Mutating a minibinder against a GNAT acetyltransferase

The target is a GNAT family acetyltransferase from Rhodobacterales.

Target sequence: MIPSLTTDRLHLVPPSLAHLPAERAFFASERSSFVGGPAPRHKAWRVIALHLGHWQILGFGMWAAIERDTGTPVGLVGLWGPEPWPMPELAYHLYEGAEGCGYATEAGRAVLNFARDRLGMTELASMIDPANAASQSVARRLGAQNTGTEFRADPEGKPVEIWRHDLTGERP

Starting binder sequence: SNHEIIYQLGSLIRQLNKKYRKKKRAVMKEFYKEAQKKGIEKLSLEELLKIFEEVVDNSGVDGDLAKKLKDAMKEIIKEQ

Modelled complex:
């Protein structure tokens, strides 16, 4: 059973096929370039299935983020750590029109607290393309530090930089 | 389910005309509030559409945006 989280403005709920239209629109758009898109129409279904499988395999994963007062999806946010990740990362993508409202930071903080308090994690990563200024800003607001270390999920792919969230005792 | 329809509506509306983001959000907020008062999953699709159309009409948005919003909801309902 995937737990739900609640923040001031968001419900973080288990992903399901109810979120498929939003994910399909996201992966059809250039906005998905940092997460493997744009991609064919069938990609979104596989992404939802993959996140559900990740939850079953690892006991943690991504949530669908829903605005509490409109019932509207704003993105996915959560924990992502498939092989060959060296540690789980705080990951997210926001849908068009949901950027610039502080949602990634708000949801990210709830996920960091969950990882620390419920999963006993002492650190998390965020794997951020140096060209992705928006994600770097969110990482900074959450108190992460750029380690300067590169990571490549695909040995022949482009590297990203590892940012580190310290969960060992200072509240962010 | 009617929550899934609201979900699809919110996504589609979010992609319409970025210029009116605050007005579109206000419409969705008022719509969701009104639908919740009546019990979202108890409403027929016709009732859900009527609530949305009334919210749009009372919102003060211009006629072009109002038409786009209503058409988006009608399209989602038609595909059910």
């Amino acid at each position: 059973m995937i737990p739900s989280l609640t923040t001031d403005r968001l419900h973080l709920v288990p992903p399901s096929l109810a979120h498929l239209p939003a994910e399909r629109a996201f992966f059809a758009s250039e906005r998905s370039s940092f997460v493997g898109g744009p991609a064919p129409r069938h990609k979104a279904w596989r992404v939802i299935a993959l996140h559900l499988g990740h939850w079953q395999i690892l006991g943690f994963g991504m949530w669908a983020a829903i605005e509490r007062d409109t019932g509207t999806p704003v993105g996915l946010v959560g924990l992502w750590g498939p092989e060959p990740w060296p540690m789980p990362e705080l990951a997210y993508h926001l849908y068009e029109g949901a950027e610039g409202c502080g949602y990634a930071t708000e949801a990210g903080r709830a996920v960091l607290n969950f990882a620390r308090d419920r999963l006993g994690m002492t650190e998390l990563a965020s794997m951020i393309d140096p060209a992705n200024a928006a994600s770097q800003s969110v990482a900074r607001r959450l108190g992460a530090q750029n380690t300067g270390t590169e990571f490549r999920a695909d040995p022949e792919g482009k590297p990203v930089e590892i940012w580190r969230h310290d969960l060992t005792g200072e509240r962010p | 389910s009617n929550h899934e329809i609201i979900y699809q509506l919110g996504s589609l509306i979010r992609q319409l005309n970025k210029k009116y983001r605050k007005k579109k959000r206000a419409v969705m907020k008022e719509f969701y509030k009104e639908a919740q008062k009546k019990g979202i999953e108890k409403l027929s699709l016709e009732e859900l559409l009527k609530i949305f159309e009334e919210v749009v009409d009372n919102s003060g948005v211009d006629g072009d945006l109002a038409k786009k919003l209503k058409d988006a909801m009608k399209e989602i309902i038609k595909e059910q």

All structures here are computed, and every effect on binding is a prediction that no experiment has checked.

The first design carries R14→Y/R21→A/M73→L and is less likely to bind than the start, by the model. Binder R14 forms a salt bridge with target E67, and binder R21 hydrogen-bonds to the backbone of target G97, while binder M73 has no steady contact. The mutant cannot be placed reliably, perhaps because it removes two positive charges beside an acidic patch. The start remains the incumbent, the best design so far.

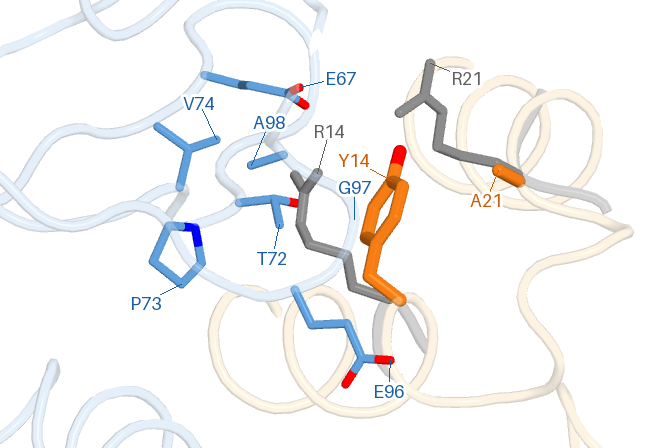
R14→Y/R21→A is overlaid on the earlier pose near target E67, E96 and G97, with old side chains gray, new ones orange and target residues blue. Here and below, any dashes link polar atoms that lie close in one sampled model; the discussion ignores those that don't recur across predictions.

With G10→H/S11→F/R25→Y, predicted binding becomes far less likely. In the incumbent, the binder's small G10 and S11 sit by target T72 and A22, and its R25, on helix 2, pairs with target E67 and D69. Rings could crowd the first two sites, and tyrosine cannot form salt bridges, but there is no dependable pose to confirm either explanation.

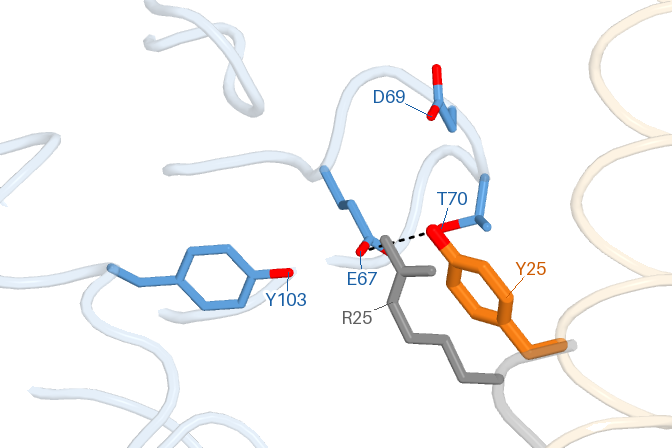
R25→Y is shown with target E67, D69 and T70.

The model rates E4→I/I6→L/K29→L less likely to bind and leaves its position uncertain. Binder E4 rests on target A18, binder I6 grazes target T70 and G71, and binder K29 forms a salt bridge with target D69. Giving up that charge pair is one plausible cost.

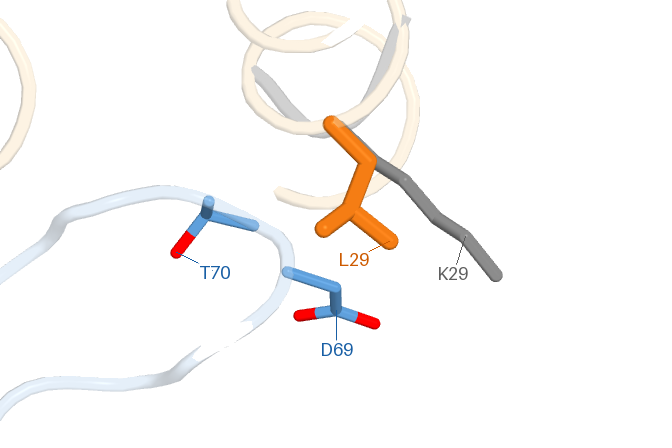
K29→L is overlaid on the earlier pose beside target D69 and T70.

Y7→W/R14→N, both on helix 1, makes binding far more likely in the model. The larger ring keeps tyrosine's contacts with target A18, H19, I66 and P73 and also reaches V13. Binder N14 trades the salt bridge to target E67 for a hydrogen bond to the backbone of target E96. Elsewhere, binder Q8 gains target A18, while binder K18 stops packing on target E96 and binder K29 loses its salt bridge. Either mutation could account for the gain, and both carry forward in the new incumbent.

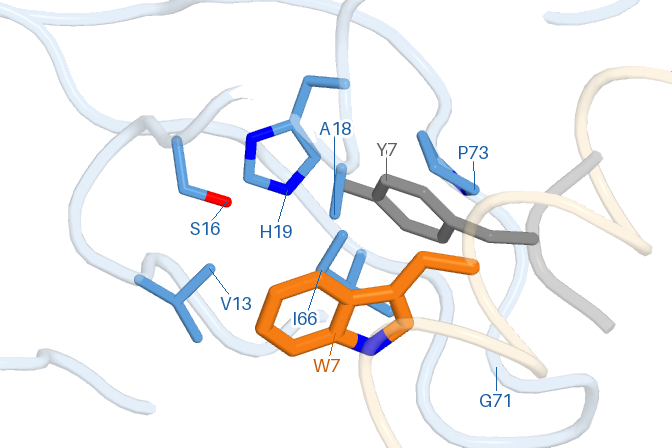
Y7→W is shown among target V13, A18, H19, I66 and P73.

Next, W7→N/Y32→Q is computed to be far less likely to bind, and no clear pose emerges. Binder W7 covers the largely nonpolar patch around target I66, and binder Y32 lies against target T70 and G71. Smaller, polar amides probably cannot replace the broad packing surfaces of these rings.

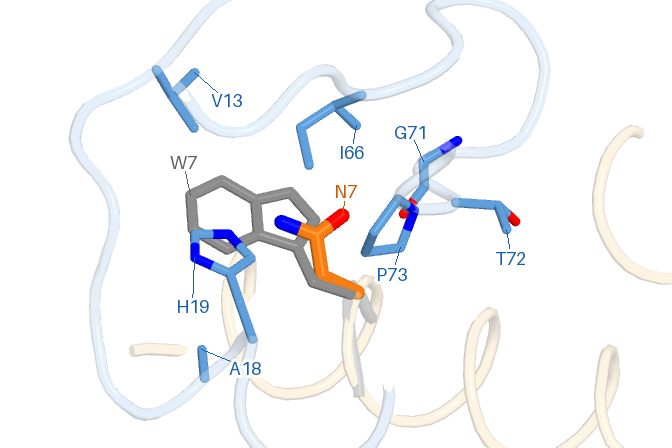
W7→N is overlaid on the earlier pose near target H19, I66 and P73.

For Q15→L/K18→M/R21→A, the predicted chance of binding falls sharply. Binder Q15 touches target A25, the binder's loop residue K18 skims target E96, and its R21 hydrogen-bonds to the backbone of target G97. The mutant has no reliable placement, though its nonpolar side chains presumably offer little to this acidic target loop.

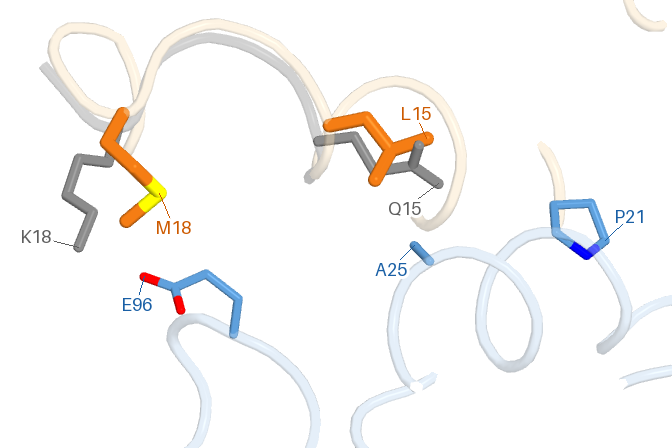
Q15→L/K18→M is overlaid on the earlier pose with target P21, A25 and E96.

A design with E4→D/M28→Q is far less likely to bind, according to the model. In the incumbent, binder E4 hydrogen-bonds to target S16, and binder M28 leans on target T70. Aspartate keeps the charge but may be too short, and glutamine makes a greasy contact polar. Without a trustworthy pose, both ideas remain inferences.

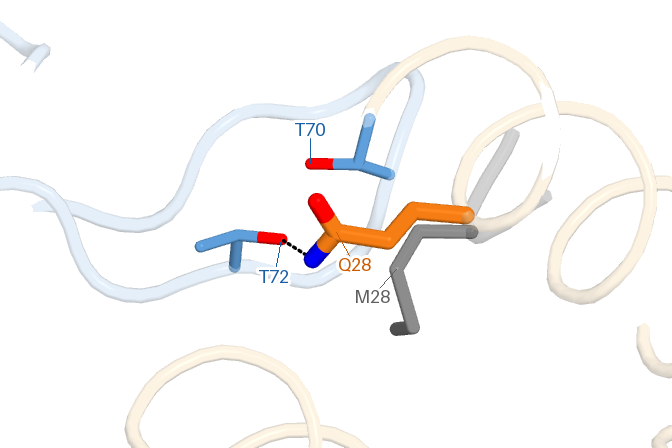
M28→Q is shown beside target T70 and T72.

E4→I/M28→W/K29→H also comes out far less likely to bind in the prediction, with its placement unresolved. Isoleucine cannot keep the side-chain hydrogen bond to target S16, tryptophan may be too bulky against target T70, and mostly neutral histidine is a poorer electrostatic partner than lysine for target D69. Their separate effects are unknown.

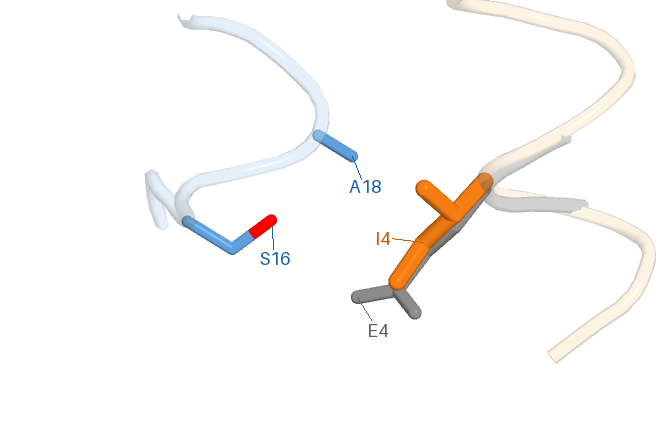
E4→I is overlaid on the earlier pose next to target S16 and A18.

By the model, W7→Y/Q15→N/A26→E is far less likely to bind. Binder Y7 holds target I66 and meets G71, but loses V13, A18, H19 and P73. Binder N15 still touches target A25, and binder E26 has no steady partner. New contacts, including binder L12 with target P21 and binder M28 with target T72, suggest a shifted pose. Added negative charge on the helix facing target D69 might contribute.

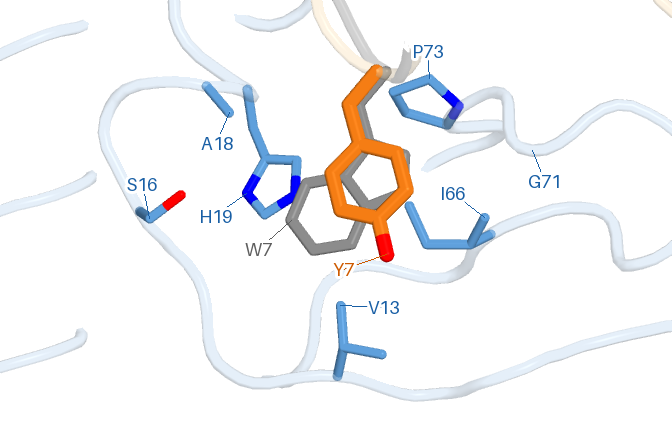
W7→Y is shown with target A18, H19, I66, G71 and P73.

W7→Y/K24→Q/M73→F yields a design that the model finds more likely to bind. Here binder Y7 keeps target A18, H19, I66 and P73, so tyrosine alone seems unlikely to explain the previous drop. Binder K18 and R21 now pack against target E96, and R21 also forms a salt bridge with it. Neither binder Q24 on helix 2 nor F73 on helix 4 steadily touches the target, so any benefit from them is probably indirect. This becomes the incumbent, with N14 retained.

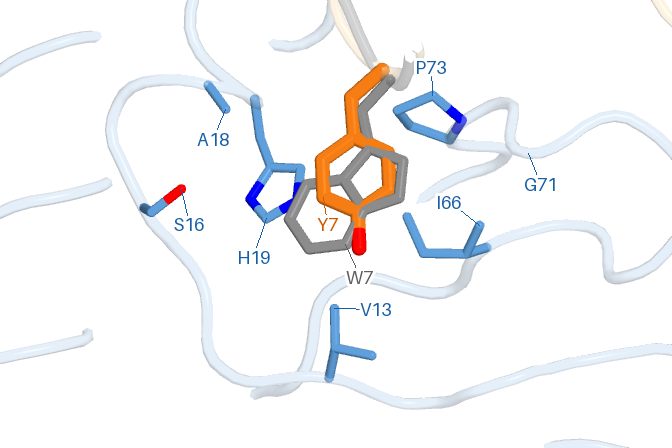
W7→Y is shown amid target V13, A18, H19, I66 and P73.

After E4→N/Y7→L/G10→N, modeled binding is far less likely and the pose is uncertain. Leucine is hydrophobic but lacks the flat ring that spans target H19, I66 and P73. The asparagines may also matter, one shortening the reach toward target S16 and the other adding bulk beside target T72.

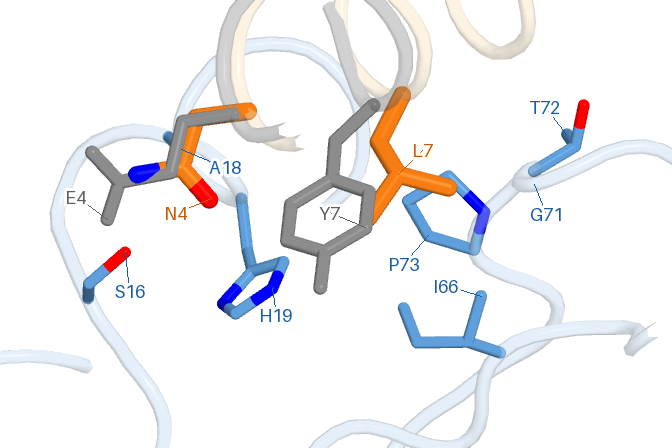
Y7→L/E4→N is overlaid on the earlier pose near target S16, A18, H19 and I66.

The prediction for S11→A/N14→S/K29→R is a design less likely to bind. Binder A11 still meets target A22, and binder R29 keeps the salt bridge to target D69, though not lysine's packing. Binder S14 loses the hydrogen bond to the backbone of target E96, plausibly because serine is too short, and binder Q15 parts from target A25.

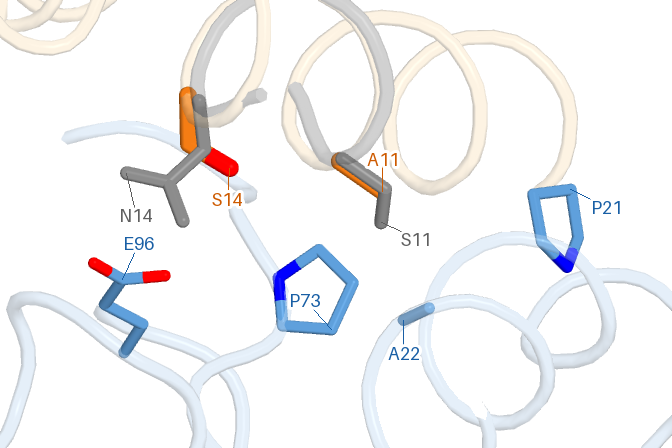
S11→A/N14→S is shown with target A22 and E96.

Q8→L/N14→Y leaves the binder far less likely to bind, as computed, and without a settled pose. Binder Q8 lies against target A18 and P21, and the compact amide of binder N14 meets the backbone of target E96. A tyrosine ring probably cannot reproduce that geometry, although leucine may share the blame.

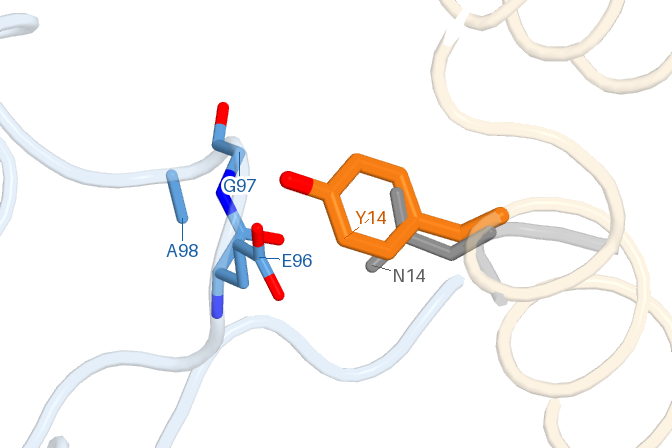
N14→Y is overlaid on the earlier pose by target E96, G97 and A98.

The model judges Q8→L/Q15→I/Y32→S far less likely to bind and cannot place it with confidence. Branched side chains may fit less well than flexible glutamines against target P21 and A25. Serine also removes the ring that covers target T70 and G71.

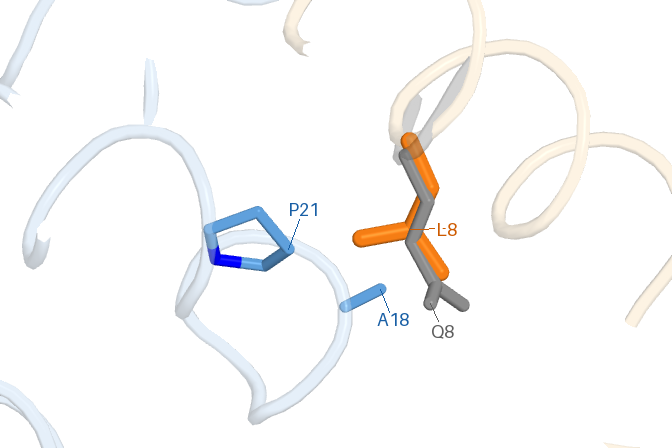
Q8→L is overlaid on the earlier pose beside target A18 and P21.

With Q15→I/K29→L, binding is again predicted to be far less likely, with no convincing pose. Leucine cannot form the salt bridge to target D69, and isoleucine, branched close to the backbone, may sit awkwardly against target A25. The incumbent stands.

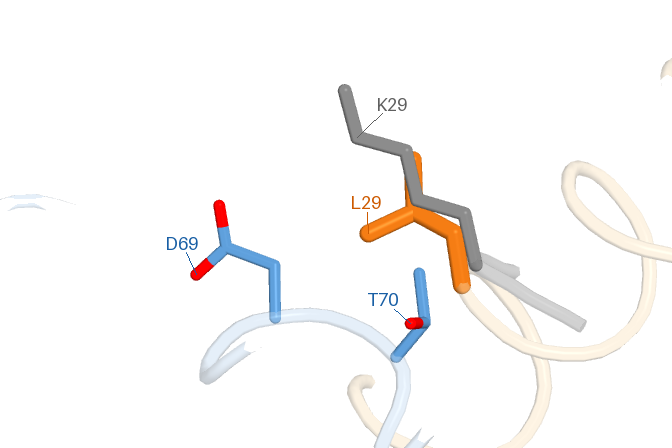
K29→L is shown next to target D69 and T70.

The best design overall differs from the start by R14→N/K24→Q/M73→F. By the model, it is far more likely to bind than the start, and its interface is confidently predicted.

Its sequence is: SNHEIIYQLGSLINQLNKKYRKKQRAVMKEFYKEAQKKGIEKLSLEELLKIFEEVVDNSGVDGDLAKKLKDAFKEIIKEQ

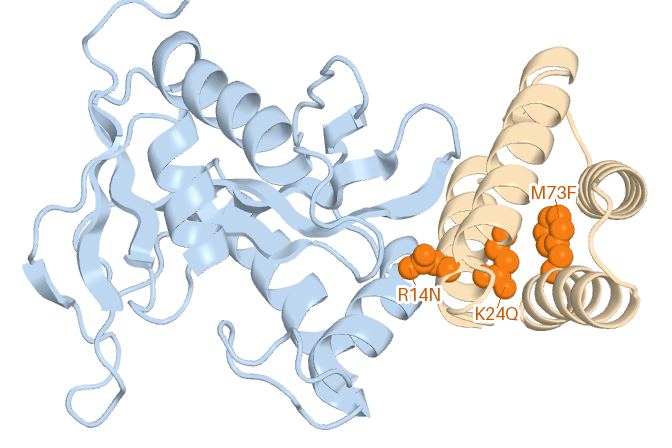
The whole complex shows the target in pale blue and the binder in pale orange, with R14→N/K24→Q/M73→F as orange spheres.

Against this target, the predictions favor aromatic packing combined with well-placed polar groups on two binder helices. Since every design changes several residues, the preferences at single positions are inferences. On helix 1, they favor tyrosine or tryptophan at position 7, covering target A18, H19, I66 and P73, and asparagine at 14, reaching the backbone of target E96. Around these, they favor glutamate at 4 for target S16, glutamines at 8 and 15, and small residues at 10 and 11.

Along the binder's loop and helix 2, the predictions favor positive charge, with K18 and R21 facing target E96, R25 facing target E67 and D69, and K29 facing target D69. Binder M28 and Y32 supply packing around target T70, while binder Q24 and F73 accompany a gain that direct contacts do not explain. The predictions argue against removing the rings at binder positions 7 and 32, adding bulk at 10 and 11, or exchanging the interface's charged and amide side chains for hydrophobic ones.